How does an antibody grip a surface of strands and loops where greasy leucines and bare glycines lie among charged and polar side chains? That was the problem posed by a C-type lysozyme inhibitor domain-containing protein from Cyanophyceae.

The target's sequence was: MKLLSKQSTVLLGLTTCVLAHLPLPASADSTASLLLSLKCQSDYTVNVWRRYASGELLYRATGPLGNLRLGNGTRENTGAAEVYKFKNDNYVYQVLGGRGDHRQQGTLEVFKNGRSLLSQACGQEG

The starting antibody Fv was: VH: EVQLQESGPSLVKPSQTLSLTCSVTGDSVGDLQWSWIRKFPGNKLEYMGYISFLGLTYYHPSLKSRISITRDTSKNQYYLQLNSVTTEDTATYYCASHSLEVWGAGTTVTVSS VL: DIVLTQSPATLSVTPGDSVSLSCRASQSIPFANHWYQQKSHESPRLLIKYATIKESGIPSRFSGSGSGTDFTLSINSVETEDFGMYFCQQTASRLSTFGGGTKLEIK

Structure prediction before any mutation:
Amino acid sequence: MKLLSKQSTVLLGLTTCVLAHLPLPASADSTASLLLSLKCQSDYTVNVWRRYASGELLYRATGPLGNLRLGNGTRENTGAAEVYKFKNDNYVYQVLGGRGDHRQQGTLEVFKNGRSLLSQACGQEG
Amino acid sequence: EVQLQESGPSLVKPSQTLSLTCSVTGDSVGDLQWSWIRKFPGNKLEYMGYISFLGLTYYHPSLKSRISITRDTSKNQYYLQLNSVTTEDTATYYCASHSLEVWGAGTTVTVSS
Amino acid sequence: DIVLTQSPATLSVTPGDSVSLSCRASQSIPFANHWYQQKSHESPRLLIKYATIKESGIPSRFSGSGSGTDFTLSINSVETEDFGMYFCQQTASRLSTFGGGTKLEIK
């Protein structure tokens, strides 16, 4: 297969396996509960789920250039934020959400080899 | 390890264009997001804008009509251009990684006749 | 625009004192507050990200707290190398803004 542009490596880490971004019902998964839903720049949606049976944390990003599905996330409460981390090879996808009455915003931060590749302020949905 | 170094003129006349270069070592300029920040006399910081890893730019609204941030991956550099400068643009200019974890040393630019 | 108001503007202390620097946001930024130190003739240095998370290599006497609109940088037992400017920053909007700074100086 023909390779993408020289700069597409970063995009593949964020947007692999593109599916159409549609407004899906929040009740879509009977095996997991939705913990956090962020609408980020460039029409990306980032959701964090927790499976009822195992407690496994799931990362689900959807957008115009693709979807990314990760599992085995970790959670930390820092006092100010809930911090979810998901590893994929040399990438770490960090999702932060507000706590208590301040749940209007989240942040997606992506690290490559421990270096901050991307940091986006995102709105929480609903 | 990522390192940043600003270069450009230390003196620019009013109404001219200020052009600065940030040279990046330790990573590819095309792989990360890069910012320009300035500090005015009196220790006030302003986030001027950034260029994303996709090459998209986002600027402070007060500067949007006269600022441009670009990059050149073959030279591993990114640039600030500020048109129609006035004495109010006198500041120390910093290039930095988007998350502001890594900063250049800063370059002081004076706008004076 | 999200305006960050830092207080006090100047804080004069003796080494060994414990101090708190305030940063207030004009609207909620839940956790998206960061703290920087800038000593004379140096570039800013990131101390605390996301209100409470200390950067690697930052001394244990520094801590961050708060959420929503009110944030605090605390320095327990100020040392002589701590004097300088301290800035807060918000990243809750697409373009970041900084507070006006607090100067920490020797009494």

Every structure and binding outcome here was computed, and none was measured. I number the heavy chain (HC) and light chain (LC) sequentially, and call the best design at each point the template.

Given HC E101N, LC F31V and LC R94T, the first variant was expected to fall far short of the template in binding. LC F31, in CDR-L1, had lain across a patch including target A80, A81, L96, G97 and G98, which valine would probably cover poorly. HC E101 had sat near the like charge of target E109, but any relief there was not enough. No reliable pose emerged.

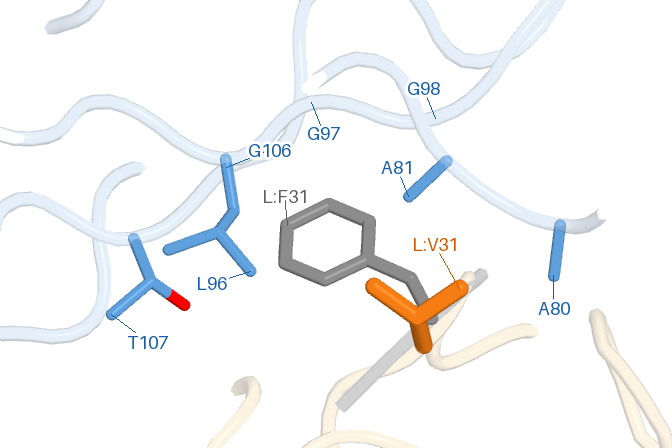
LC F31V is shown beside target A80, A81, L96 and G97, with the old side chain gray, the new one orange and the target blue. In every panel, a dashed line is a polar contact in that particular model; a bond that most other predictions lack is treated as absent in the text.

Here's what HC Y58R, LC I29L and LC T52S did in trial 2: they sharply lowered predicted affinity. LC T52 had hydrogen-bonded to the backbone of target T78, while the other two only grazed the target. Serine retains a hydroxyl, and with no trustworthy pose, the contacts left this loss unexplained.

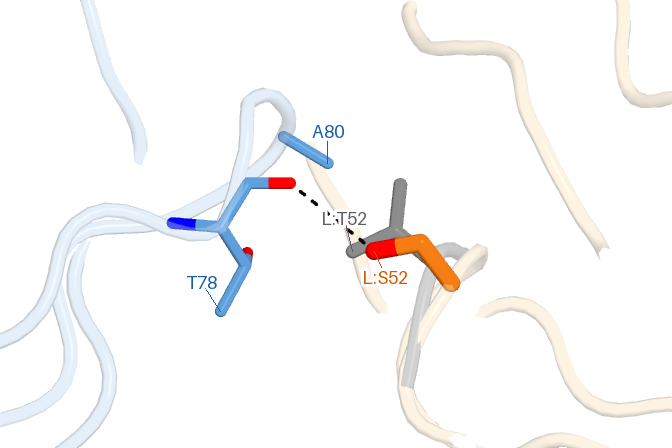
LC T52S is shown with target T78 and A80.

With HC D31L, HC L32I and LC T52V, affinity was predicted to decrease greatly. HC L32 had rested against target L117, which HC D31 brushed. Valine cannot make threonine's hydrogen bond to target T78, but the complex was too uncertain to single out a cause.

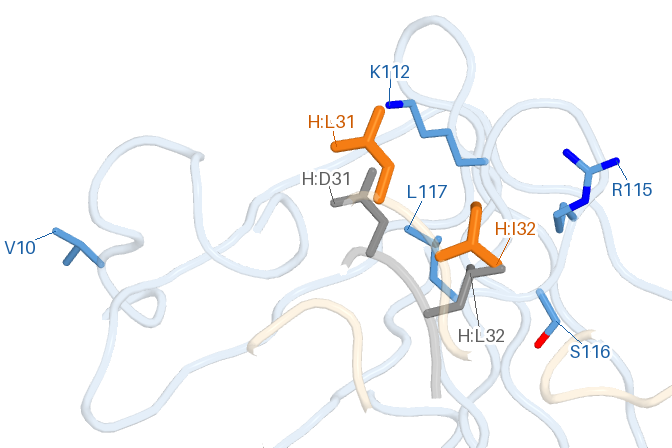
HC L32I and D31L are shown near target R115, S116 and L117.

Basically, HC Q33Y and LC A51W pushed predicted binding far downward. HC Q33 had skimmed target L117 and L118, and LC A51 target A80. Perhaps the rings lacked room, though no dependable pose was available to check.

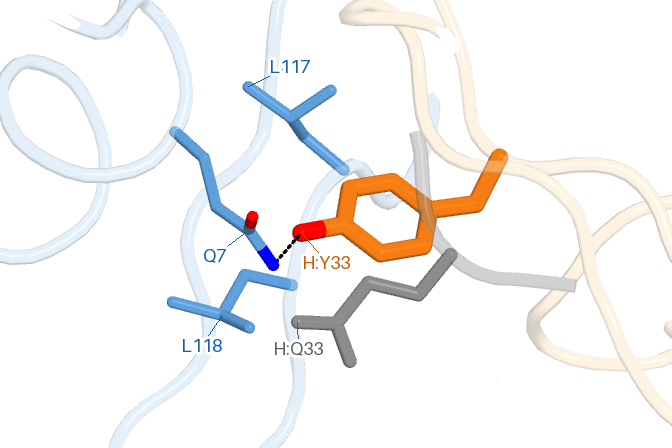
HC Q33Y is shown with target L117 and L118.

Trial 5 tried HC D31K, HC Y58V and LC F31L; binding dropped steeply, per the model, with no convincing pose. The HC residues had made only glancing contacts. Leucine kept LC position 31 greasy, but may have matched the glycine-rich patch less well than a flat ring.

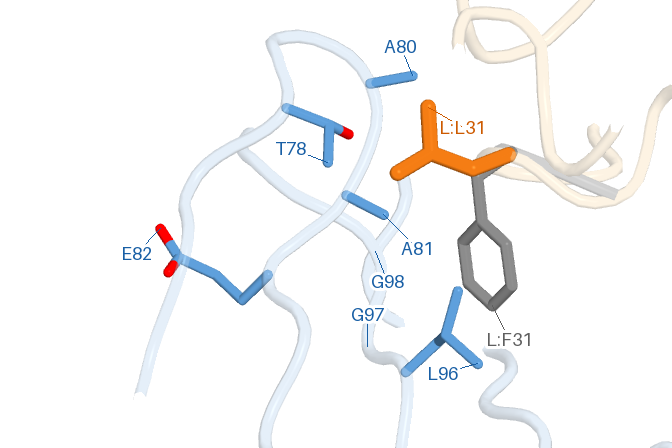
LC F31L, laid onto the template's pose, is shown with target A80, A81, L96 and G97.

When HC G26Y, LC Y50G and LC A92F were made, binding was judged likely to be much poorer. LC Y50, in CDR-L2, had leaned on target L96 and T107 and hydrogen-bonded to target E109, and glycine offers neither ring nor hydroxyl. The other mutations added bulk near target R115 and Q105. The pose was unresolved, and I stayed with the starting design.

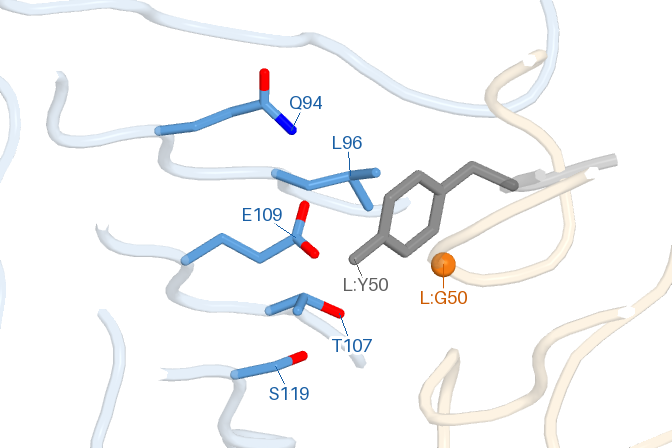
LC Y50G is shown with target L96, T107 and E109.

Given HC L32I and LC P30S, the next variant was expected to surpass the template. LC S30 kept proline's contacts with target H102 and Q105 and added a hydrogen bond to the backbone of target H102, something proline has no donor for. HC I32 still met target L117. Nearby, HC Q33 gained a backbone-to-backbone bond with target L117, while HC G26 lost its bond to target R115. The new bonds plausibly outweighed that loss, and this pair became the template.

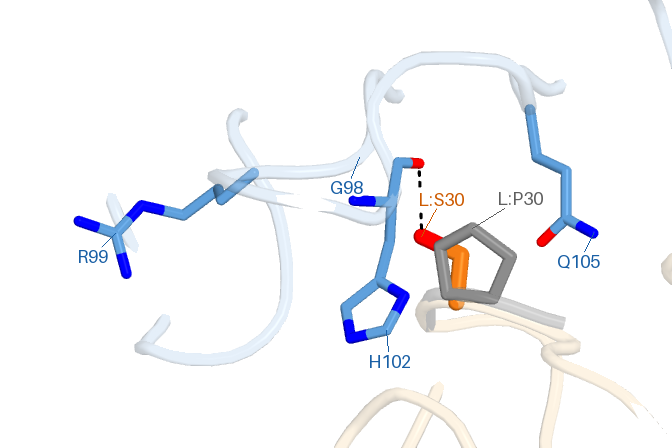
LC P30S is shown with target H102 and Q105.

In trial 8, HC Q33E, HC H98K and LC T52N raised predicted affinity. HC E33 kept the backbone bond to target L117, settled against target L118 and hydrogen-bonded to the backbone of target S119. HC K98, in CDR-H3, bonded to that backbone as histidine had, with less packing. LC N52 reached the backbone of target T78, from which threonine had drifted, though LC Y50 stopped packing against target E109. Satisfying exposed backbone groups may have helped, and all three mutations were carried forward.

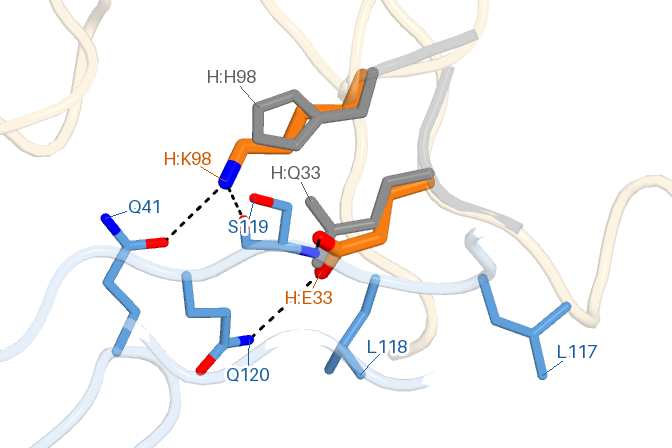
HC Q33E and H98K are shown with target L117, L118 and S119.

With HC D27W, HC I32L and LC K49P, affinity was expected to decrease drastically, and no credible pose remained. HC D27 had formed a salt bridge with target R115, and framework LC K49 another with target E109. Losing both charges seems a likelier cause than restoring the leucine beside target L117.

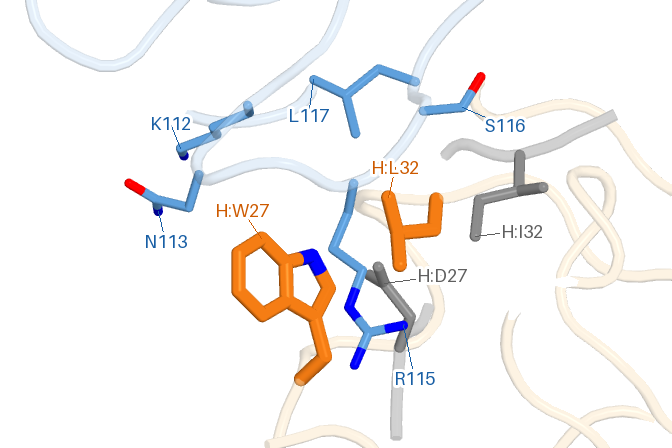
HC D27W and I32L are shown with target R115 and L117.

LC N52T, S93G and R94I pushed predicted binding essentially nowhere, so the template stayed. Threonine gave up the bond to target T78, isoleucine only grazed target Q41 where arginine had packed, and LC position 93 remained marginal. Apparently that hydrogen bond was dispensable here.

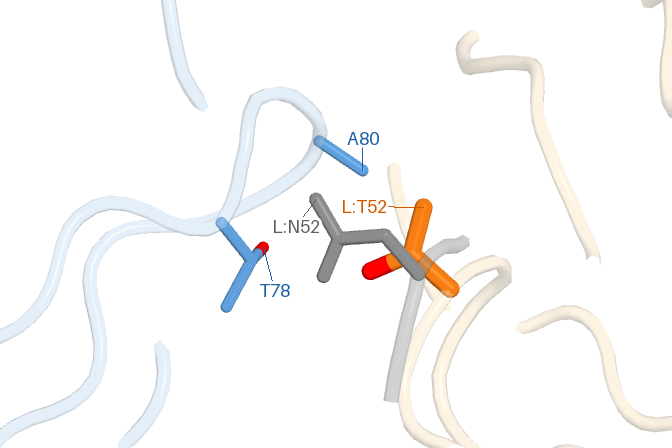
LC N52T is shown with target T78 and A80.

Trial 11 tried HC E33I, LC I29V and LC F31S; modelled binding fell a long way, leaving no reliable pose. Isoleucine has no polar side chain to offer target S119, and serine would leave the patch around target L96 largely uncovered. LC I29 had hardly reached target Q105.

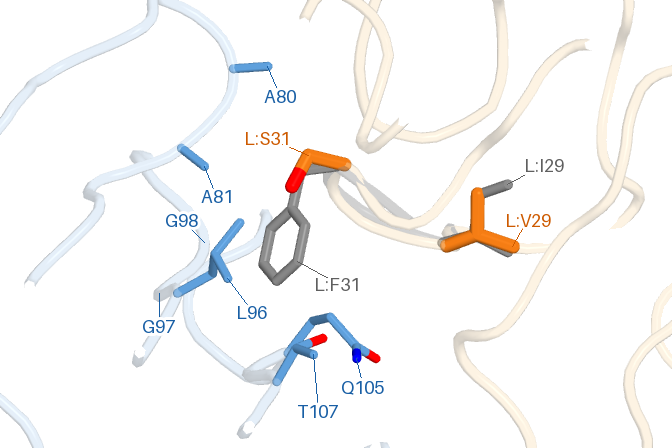
LC F31S and I29V, laid onto the template's pose, are shown with target A80, L96, G97 and Q105.

When HC G26A, HC Y50F and LC S30D were made, binding was predicted to be poorer. HC F50 lacked the hydroxyl that had bonded to target Q41, and HC A26 lost a faint contact with target R115. LC D30 left target H102 for the backbone of target Q105. The LC S28 bond to target H102 and the LC K49 salt bridge also vanished, suggesting a wider disturbance of the light chain's grip.

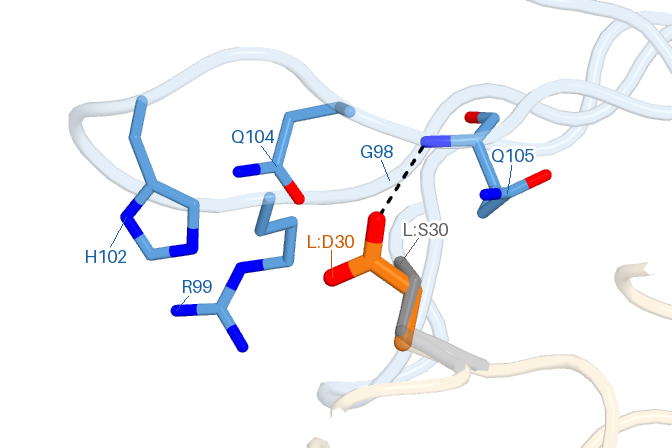
LC S30D is shown with target H102 and Q105.

Given HC E33Q, HC E101D and LC R94E, the variant was expected to roughly equal the template, which was kept. HC Q33 held onto target L117 and L118 but lost the bond to target S119. HC D101 no longer sat near target E109, and LC E94 only brushed target Q41. Either these differences mattered little or they cancelled.

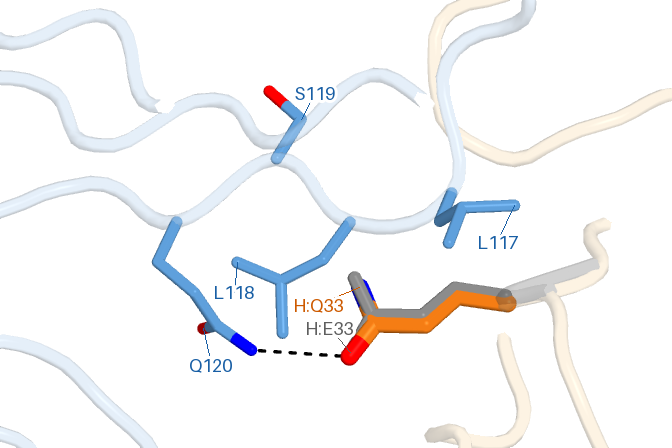
HC E33Q is shown with target L117, L118 and S119.

In trial 14, HC Y50F and LC S28G left predicted affinity about unchanged, and neither was kept. The mutations removed hydrogen bonds to target Q41 and H102, respectively, which exposed groups might make with water instead. This suggested that HC Y50F alone had not caused the loss in trial 12.

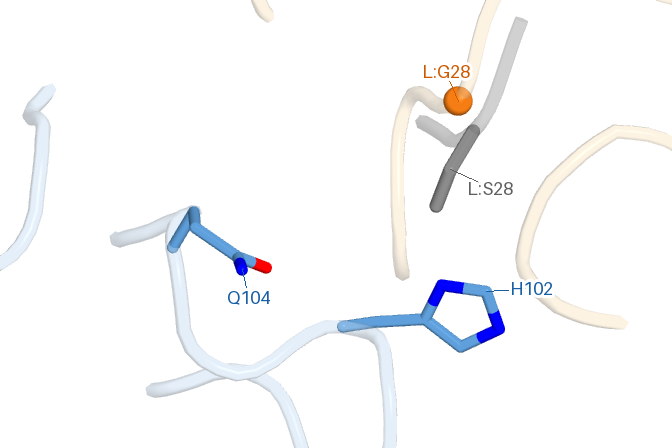
LC S28G is shown with target H102 and Q104.

With HC F53L, LC I53M and LC R94I, affinity was predicted to increase. HC L53, in CDR-H2, kept phenylalanine's contact with target L118 but gave up target Y44 and L65. LC M53 and I94 lay against target T78 and Q41, as their predecessors had. The contacts did not explain the gain, and LC R94I had already appeared in a neutral trial. All three entered the template.

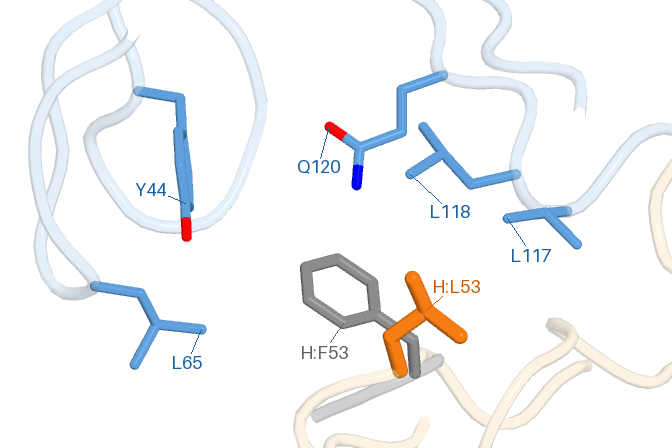
HC F53L is shown with target Y44, L65 and L118.

HC D27Y, LC S28N and LC F31G pushed predicted binding downward. HC Y27 traded the salt bridge for packing against target R115 and L117, and LC N28 lost target H102. LC G31 merely skimmed target A80, while LC S30 lost its bond to target H102 and LC M53 left target T78. Removing the ring probably loosened this whole region.

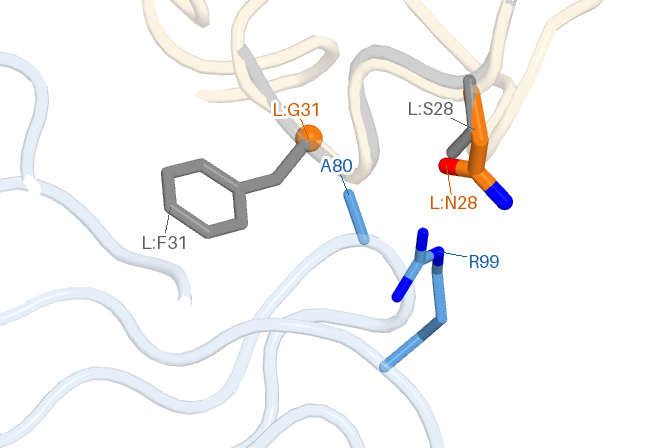
LC F31G and S28N are shown with target A80 and R99, with the old binder laid onto the new pose.

The best design overall came from trial 15 and was predicted to bind far better than the start, with a confidently modelled interface. It carried HC L32I, Q33E, F53L and H98K, and LC P30S, T52N, I53M and R94I.

Its sequence was: VH: EVQLQESGPSLVKPSQTLSLTCSVTGDSVGDIEWSWIRKFPGNKLEYMGYISLLGLTYYHPSLKSRISITRDTSKNQYYLQLNSVTTEDTATYYCASKSLEVWGAGTTVTVSS VL: DIVLTQSPATLSVTPGDSVSLSCRASQSISFANHWYQQKSHESPRLLIKYANMKESGIPSRFSGSGSGTDFTLSINSVETEDFGMYFCQQTASILSTFGGGTKLEIK

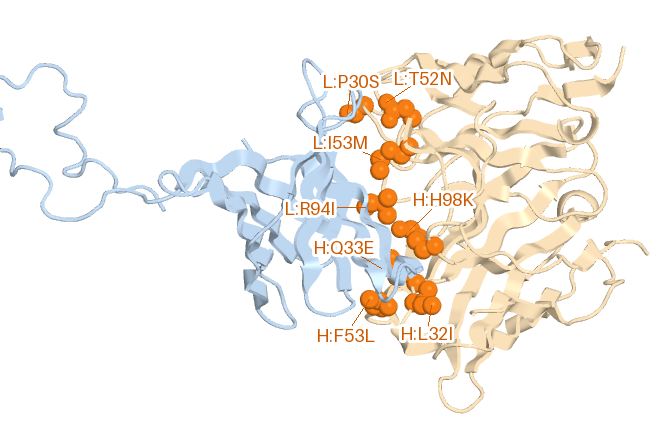
The final complex is shown with the target pale blue, the binder pale orange and the mutated side chains as orange spheres.

So what did this target want? Mutations always came in groups, so the lessons are inferences. The predictions favored a flat aromatic ring at LC 31 over the target's alanine- and glycine-rich patch, since every variant replacing it lost ground. They favored tyrosine at LC 50 against target L96, T107 and E109, serine at LC 30 for target H102, and complementary charges at HC 27 and LC 49 for target R115 and E109. Along target L117 to S119, they favored aliphatic side chains at HC 32 and 53, glutamate or glutamine at HC 33, and a donor such as lysine at HC 98.

The hydrogen bonds from HC 50, LC 28 and LC 52 looked negotiable, as did the side chain at LC 94. What the predictions argued against was shrinking the LC aromatics, giving up the salt bridges, putting an acid at LC 30, or crowding HC 33 and LC 51 with large rings.